User: ParE, a plasmid stabilization protein from Verrucomicrobiota, offers a site where hydrophobic side chains lie beside acidic and basic ones. How can a nanobody cover the greasy surface while accommodating the charges?

Target sequence: MRKLRILPEVTEDTAEAAEWYDRCGGKALGDRFLDVFYSYLPKILLDADIHRPVYRQFKRILIKPFPYAVYFRIHQEWVVVTLVWHTARNPEKLKELLDGRQRS

Starting nanobody: EVKLVESGGGLVQPGGSLRLSCAASGRPFSRYTMGWYRQTPGKQRDLVAGIIGNVFPEYGDSVKGRFTISRDNTKNTVYLQMNSLKPEDTAVYYCAASKQPDFRVEYFPYWGQGTQVTVSS

The predicted pose of the binder on its target:
Amino acid sequence: MRKLRILPEVTEDTAEAAEWYDRCGGKALGDRFLDVFYSYLPKILLDADIHRPVYRQFKRILIKPFPYAVYFRIHQEWVVVTLVWHTARNPEKLKELLDGRQRS
Amino acid sequence: EVKLVESGGGLVQPGGSLRLSCAASGRPFSRYTMGWYRQTPGKQRDLVAGIIGNVFPEYGDSVKGRFTISRDNTKNTVYLQMNSLKPEDTAVYYCAASKQPDFRVEYFPYWGQGTQVTVSS
């Protein structure tokens, strides 16, 4: 029904995370992070309506076992994946990034 | 940089099957979105099938239920299984790769040279 759109900034978010895991546990760990992230995309698309917003129109899902959240919003026929965020990072910076990416 | 080489095209009768392969070189293959596109003369390249990561495939409407995309990251290869082929499937089939997890054709900087598929009795 709906279509998925992933902002280019999210590609940068996930690349940065994968590179950090590369340094921590080698390329296999960075690859695993990305595979886990990608495995949630069908679920986000299918279940988008059942999530409650957590900030403005943005909804959130946690990607286990990594300490990251995926932020997305619904716009007409699109589910727009907007931000991938480490759950321990500053929530004020989170809001600034979501606000900035909403305008694009 | 990624280099892509398609194989498996050919002439087949309607109702037949073909399996296309796309061998990728230039790491890292596992982090790329992969797609199969097809083109007839004078027309734009149309998405046939694409896959984000190992788990999120998408298909063009005219091939849903007949074609299956898969990938094997240990062999750096993406496949397109084409069943129940129709004359309308006749085209040059291209493999494409992108770091962007989006199937819009303008987001794919890397393309193979293509392999011809002809479905004719």

Reply: All structures and binding effects here are computed predictions rather than measurements. The nanobody starts with CDR1 at the charged patch, CDR2 on hydrophobic residues, and CDR3 where a target strand meets a helix. Every mutation is in the nanobody.

User: What do G53N and F56E in CDR2 do with R104K in CDR3?

Reply: G53 grazes target Y38, F56 rests on target L4, P42 and L45, and R104 lies near the target's similarly charged R5. Predicted affinity is lower, so the starting design stays. No reliable pose emerges, but a carboxylate probably suits that hydrophobic patch poorly.

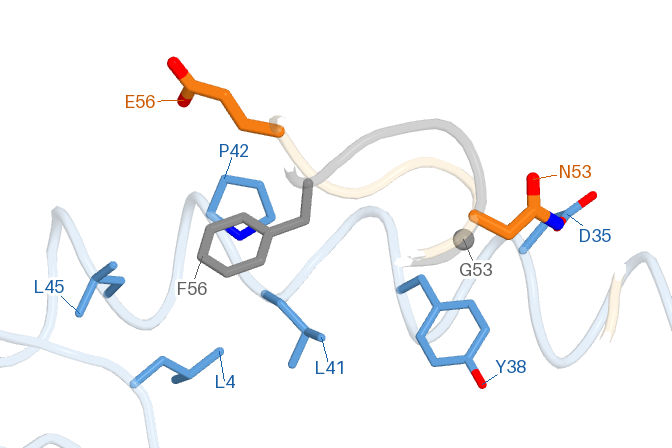
F56E and G53N overlaid on the earlier pose near target L4, Y38 and L45, with old side chains gray, new ones orange and target residues blue. These views use one predicted model apiece and draw its polar contacts as dashes; a bond that most other predictions lack is treated as absent in the text.

User: What about R31Y in CDR1 with P101H and D102W in CDR3?

Reply: R31 forms salt bridges with target D22 and D31, P101 lies against target I6 and T11, and D102 has no stable partner. The mutant scores below the start and is dropped. Its placement is uncertain, though losing the arginine's charge pairs may contribute.

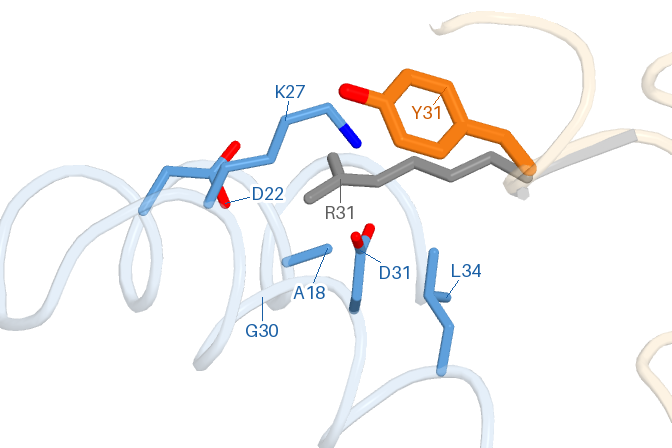
R31Y overlaid on the earlier pose near target D22, K27 and D31.

User: And V55L alone?

Reply: V55 in CDR2 leans on target Y38. Leucine is computed to be unfavorable, so valine stays. Without a trustworthy pose, crowding by the longer side chain is only a guess.

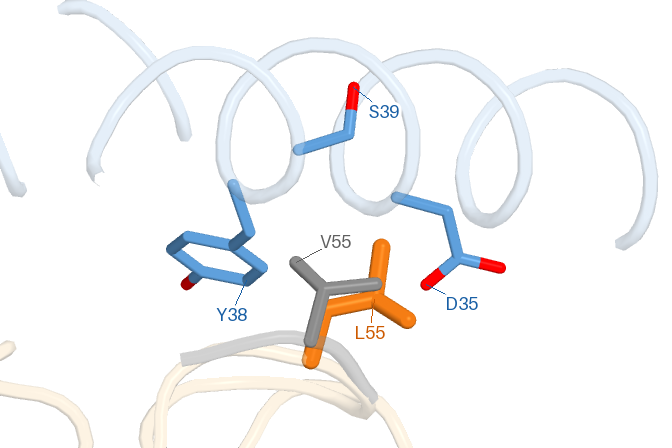
V55L beside target D35, Y38 and S39.

User: How does D102E fare?

Reply: D102 makes no lasting target contact. Predicted affinity is about the same, and the mutation is not kept. E102 hydrogen bonds to the backbone of target I6, and binder N54 to target D35, but these bonds may merely replace ones to water.

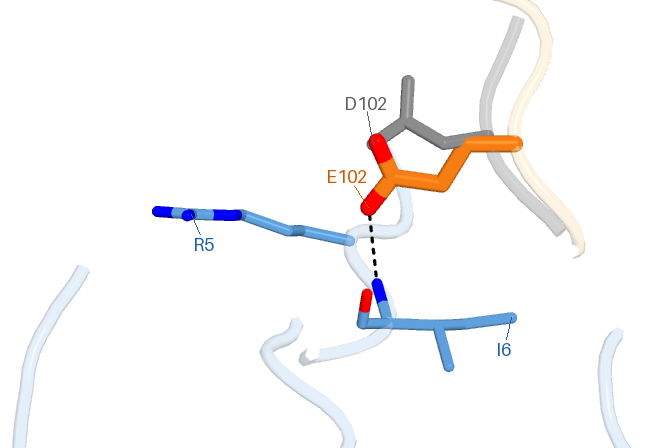
D102E beside target R5 and I6.

User: What happens with P101L?

Reply: P101 touches target I6 and T11. Predicted affinity is far higher, making this the best design so far. L101 retains target I6 and reaches F37, while binder Q100 now nestles against target T11. Leucine probably fills hydrophobic space that proline cannot reach.

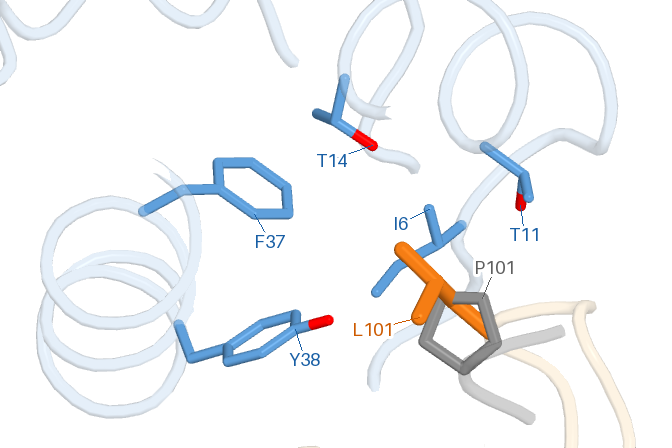
P101L among target I6, T11 and F37.

User: Suppose G53M and F56T are added, with K99N in CDR3?

Reply: G53 and K99 lightly brush target Y38 and T11, respectively, while F56 covers target L4, L41, P42 and L45. This is expected to be a far weaker binder than the P101L design and is discarded. No dependable pose is available; ring loss at 56 and bulk at 53 are both plausible causes.

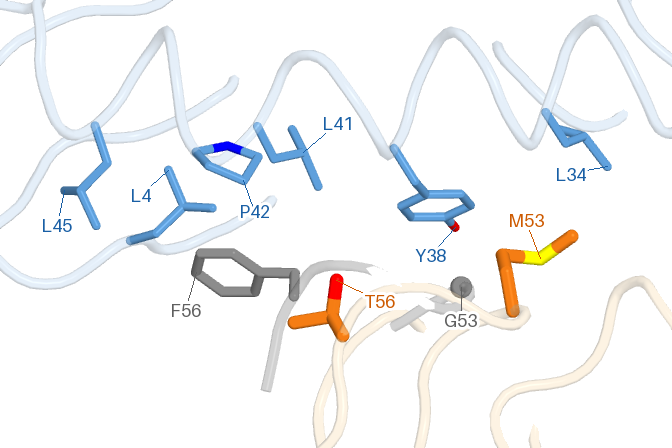
F56T and G53M near target L4, Y38 and L45.

User: And R31L, F56P and Q100R together?

Reply: R31 pairs with target D22 and D31, F56 covers its hydrophobic patch, and Q100 in CDR3 hydrogen bonds to target T11. The mutant scores far below the best design so far, which stands. It cannot be placed with confidence, perhaps because charged and aromatic anchors vanish together.

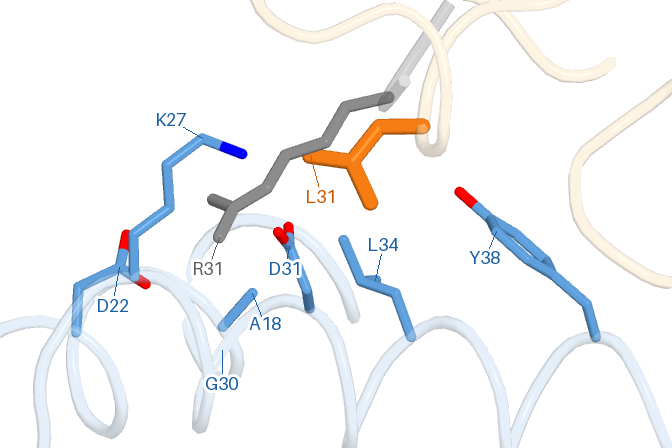
R31L overlaid on the earlier pose near target D22, D31 and L34.

User: What of I52V, V55T and R104N?

Reply: In CDR2, I52 and V55 both press on target Y38, while R104 sits near target R5. The combination is computed to be unfavorable and is set aside. V52 still meets Y38, T55 only skims target Y38, S39 and P42, and N104 has no regular partner. Thinner packing may outweigh any relief of charge repulsion.

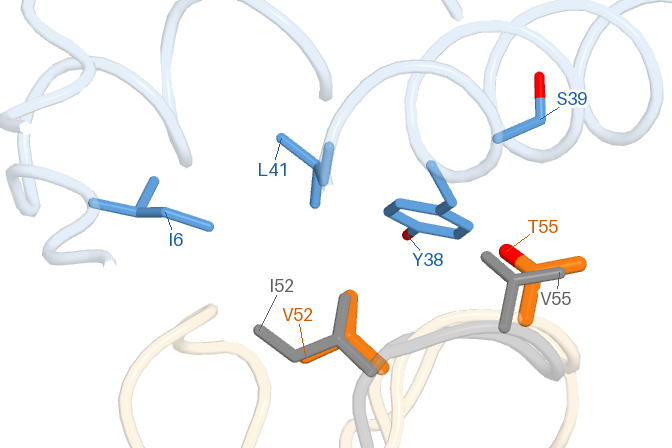
V55T and I52V around target Y38 and S39.

User: What does L101F do?

Reply: L101 sits against target I6 and F37. The mutant scores about level, so leucine remains. F101 also reaches target V10, T11, T14 and Y38, but the cost of accommodating the ring may cancel its added contact.

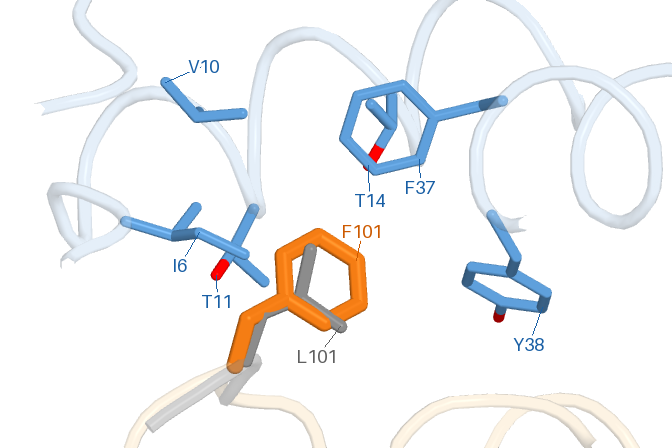
L101F among target I6, V10, F37 and Y38.

User: How about P28D in CDR1?

Reply: P28 only just reaches target K27. Predicted affinity is higher, and P28D joins P101L in the best design so far. D28 forms a salt bridge with K27. That pairing may help, but so may simply freeing the loop from proline.

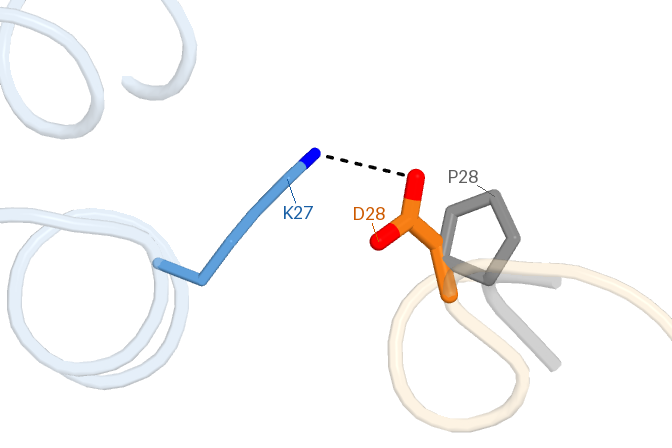
P28D beside target K27.

User: And Q100R by itself?

Reply: Q100 rests on target T11 and hydrogen bonds to it. The mutation is computed to be roughly neutral and is not adopted. R100 merely brushes target P8 and T11, so the glutamine's bond seems dispensable. This suggests R31L, F56P or both drive the earlier triple mutant's decline.

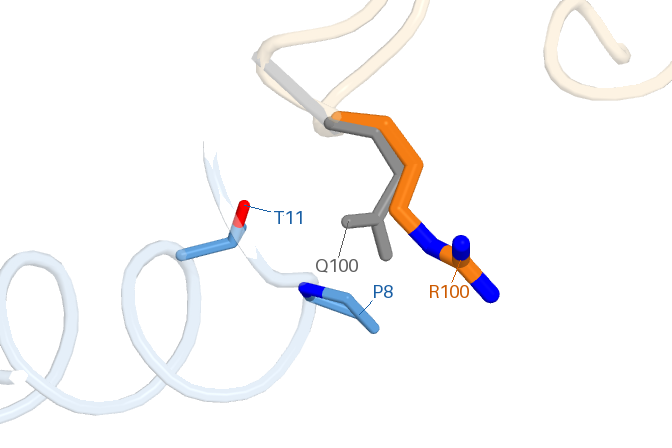
Q100R beside target P8 and T11.

User: What follows from D28G and S30R in CDR1, plus S98T in CDR3?

Reply: D28 pairs with target K27, S30 grazes target D31 and Y38, and S98 has no persistent contact. Predicted affinity hardly moves, and none is kept. G28 loses the salt bridge, T98 stays unengaged, and R30 lies against target D31 while pairing with target D35. The changes may offset one another, or each may matter little.

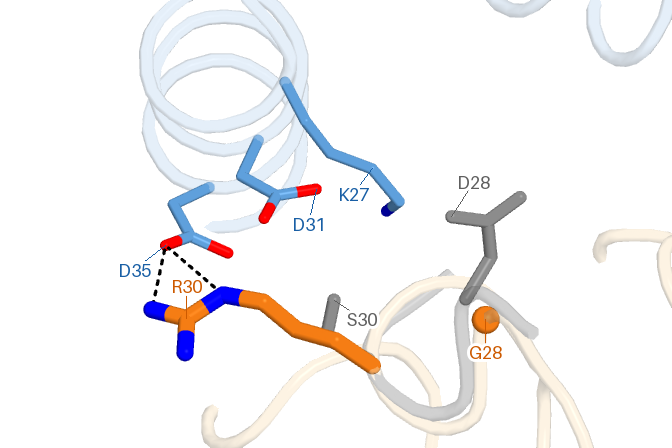
S30R and D28G near target K27, D31 and D35.

User: What about D28E?

Reply: D28 holds the salt bridge to target K27. The mutant scores about the same, so aspartate stays. E28 scarcely reaches the lysine, which suggests that the benefit of P28D owes more to replacing proline than to the bridge.

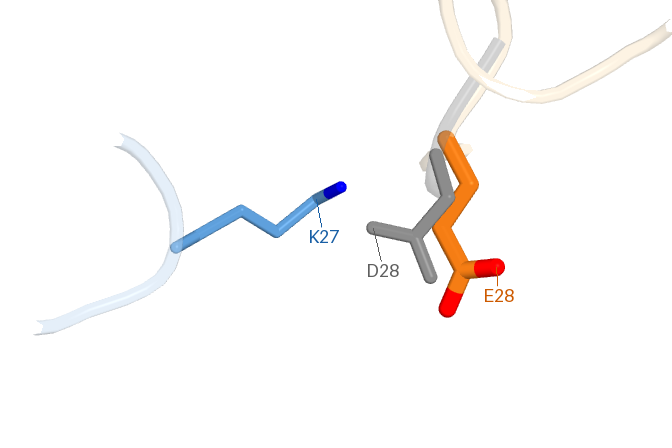
D28E beside target K27.

User: And S30K?

Reply: S30 makes only glancing contact with target D31 and Y38. This is expected to be a comparable binder, and serine is retained. K30 lies along D31 and forms a salt bridge with target D35, whose attraction may just repay the cost of shedding water.

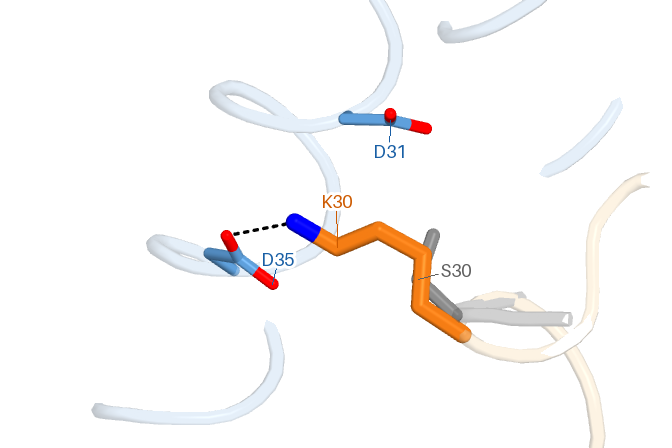
S30K beside target D31 and D35.

User: How does L101W fare?

Reply: L101 contacts target I6 and F37, and its backbone hydrogen bonds to target T11. Predicted affinity is far lower, so leucine stays. W101 touches the same target residues as phenylalanine does, so contacts alone do not explain the drop. The larger indole probably overfills the space.

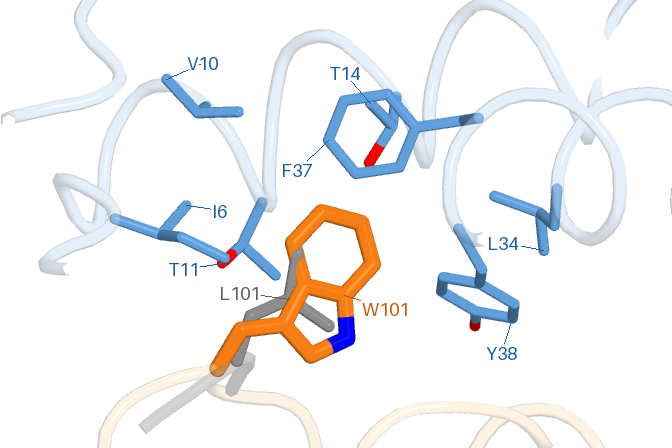
L101W among target I6, T14, F37 and Y38.

User: What do F56Y and P57K in CDR2 do with D102S?

Reply: F56 covers target L4, L41, P42 and L45, while P57 and D102 lack stable partners. The mutant scores above the best design so far, and all three mutations carry forward. Y56 covers the same patch, and neither K57 nor S102 engages the target steadily. The contacts leave the gain unexplained, and no single mutation can take credit.

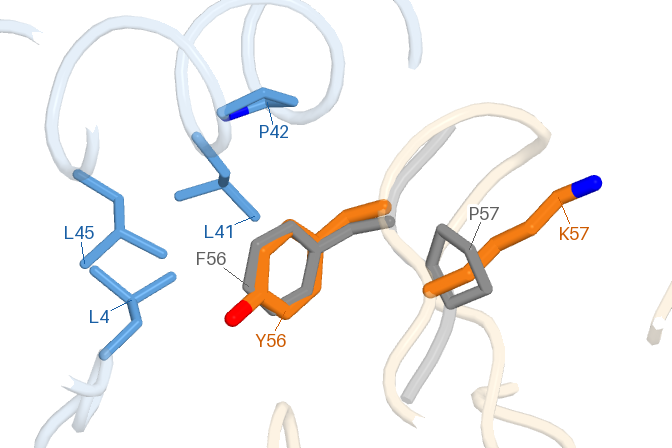
F56Y and P57K near target L4, L41, P42 and L45.

User: And G53W?

Reply: G53 sits at the edge of target Y38. Tryptophan is computed to be strongly unfavorable, so glycine remains. W53 meets target D31, L34, D35 and Y38 and hydrogen bonds to D35. However, binder Y56 loses target L41 and P42, and binder L101 trades target F37 for T11 and Y38. The bulk seems to pry both anchors out of position.

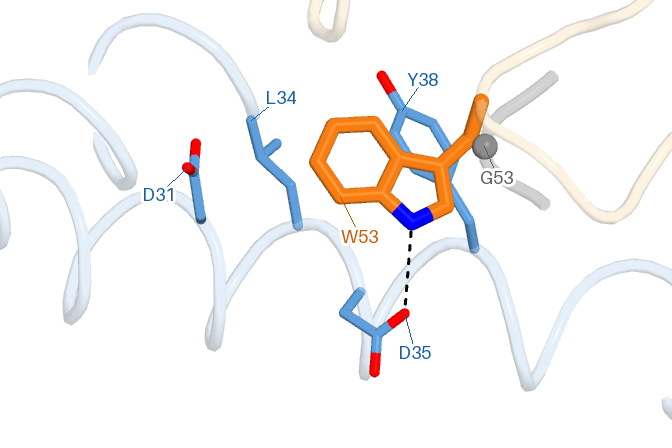
G53W among target D31, L34, D35 and Y38.

User: Which design comes out best overall?

Reply: The one carrying P28D, F56Y, P57K, P101L and D102S. Its predicted affinity is far higher than the start's, and its interface is modelled with confidence.

Final sequence: EVKLVESGGGLVQPGGSLRLSCAASGRDFSRYTMGWYRQTPGKQRDLVAGIIGNVYKEYGDSVKGRFTISRDNTKNTVYLQMNSLKPEDTAVYYCAASKQLSFRVEYFPYWGQGTQVTVSS

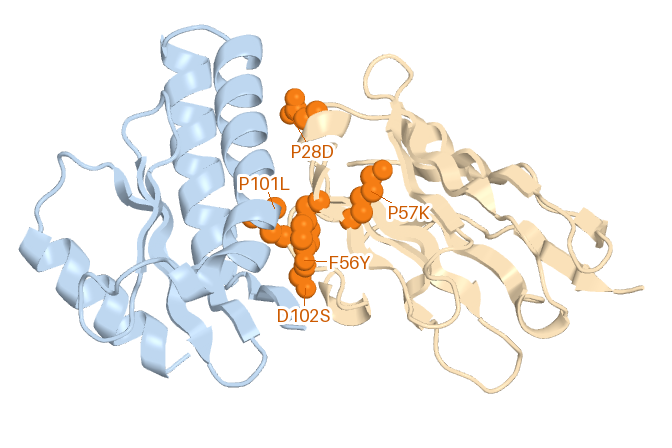
The final complex, with the target pale blue, the binder pale orange and side chains that differ from the start as orange spheres.

User: So what does this target want from a binder?

Reply: The predictions favor hydrophobic anchors of fitting size. At binder position 101, that means leucine against target I6 and F37, with phenylalanine tolerated. At 56, it means an aromatic ring over target L4, L41, P42 and L45, supported by binder I52 and V55 near target Y38. Binder R31 pairs with target D22 and D31, although the evidence for positions 31, 52 and 56 comes only from combined mutations. At 28, aspartate near target K27 is favored over proline, but its salt bridge appears optional, as does the hydrogen bond from binder Q100.

The predictions also favor keeping glycine at 53 and avoiding tryptophan at 53 or 101 and leucine at 55. Extra polar contacts from 30 or 102 bring no clear predicted gain, so seating the anchors well appears to matter more than adding contacts.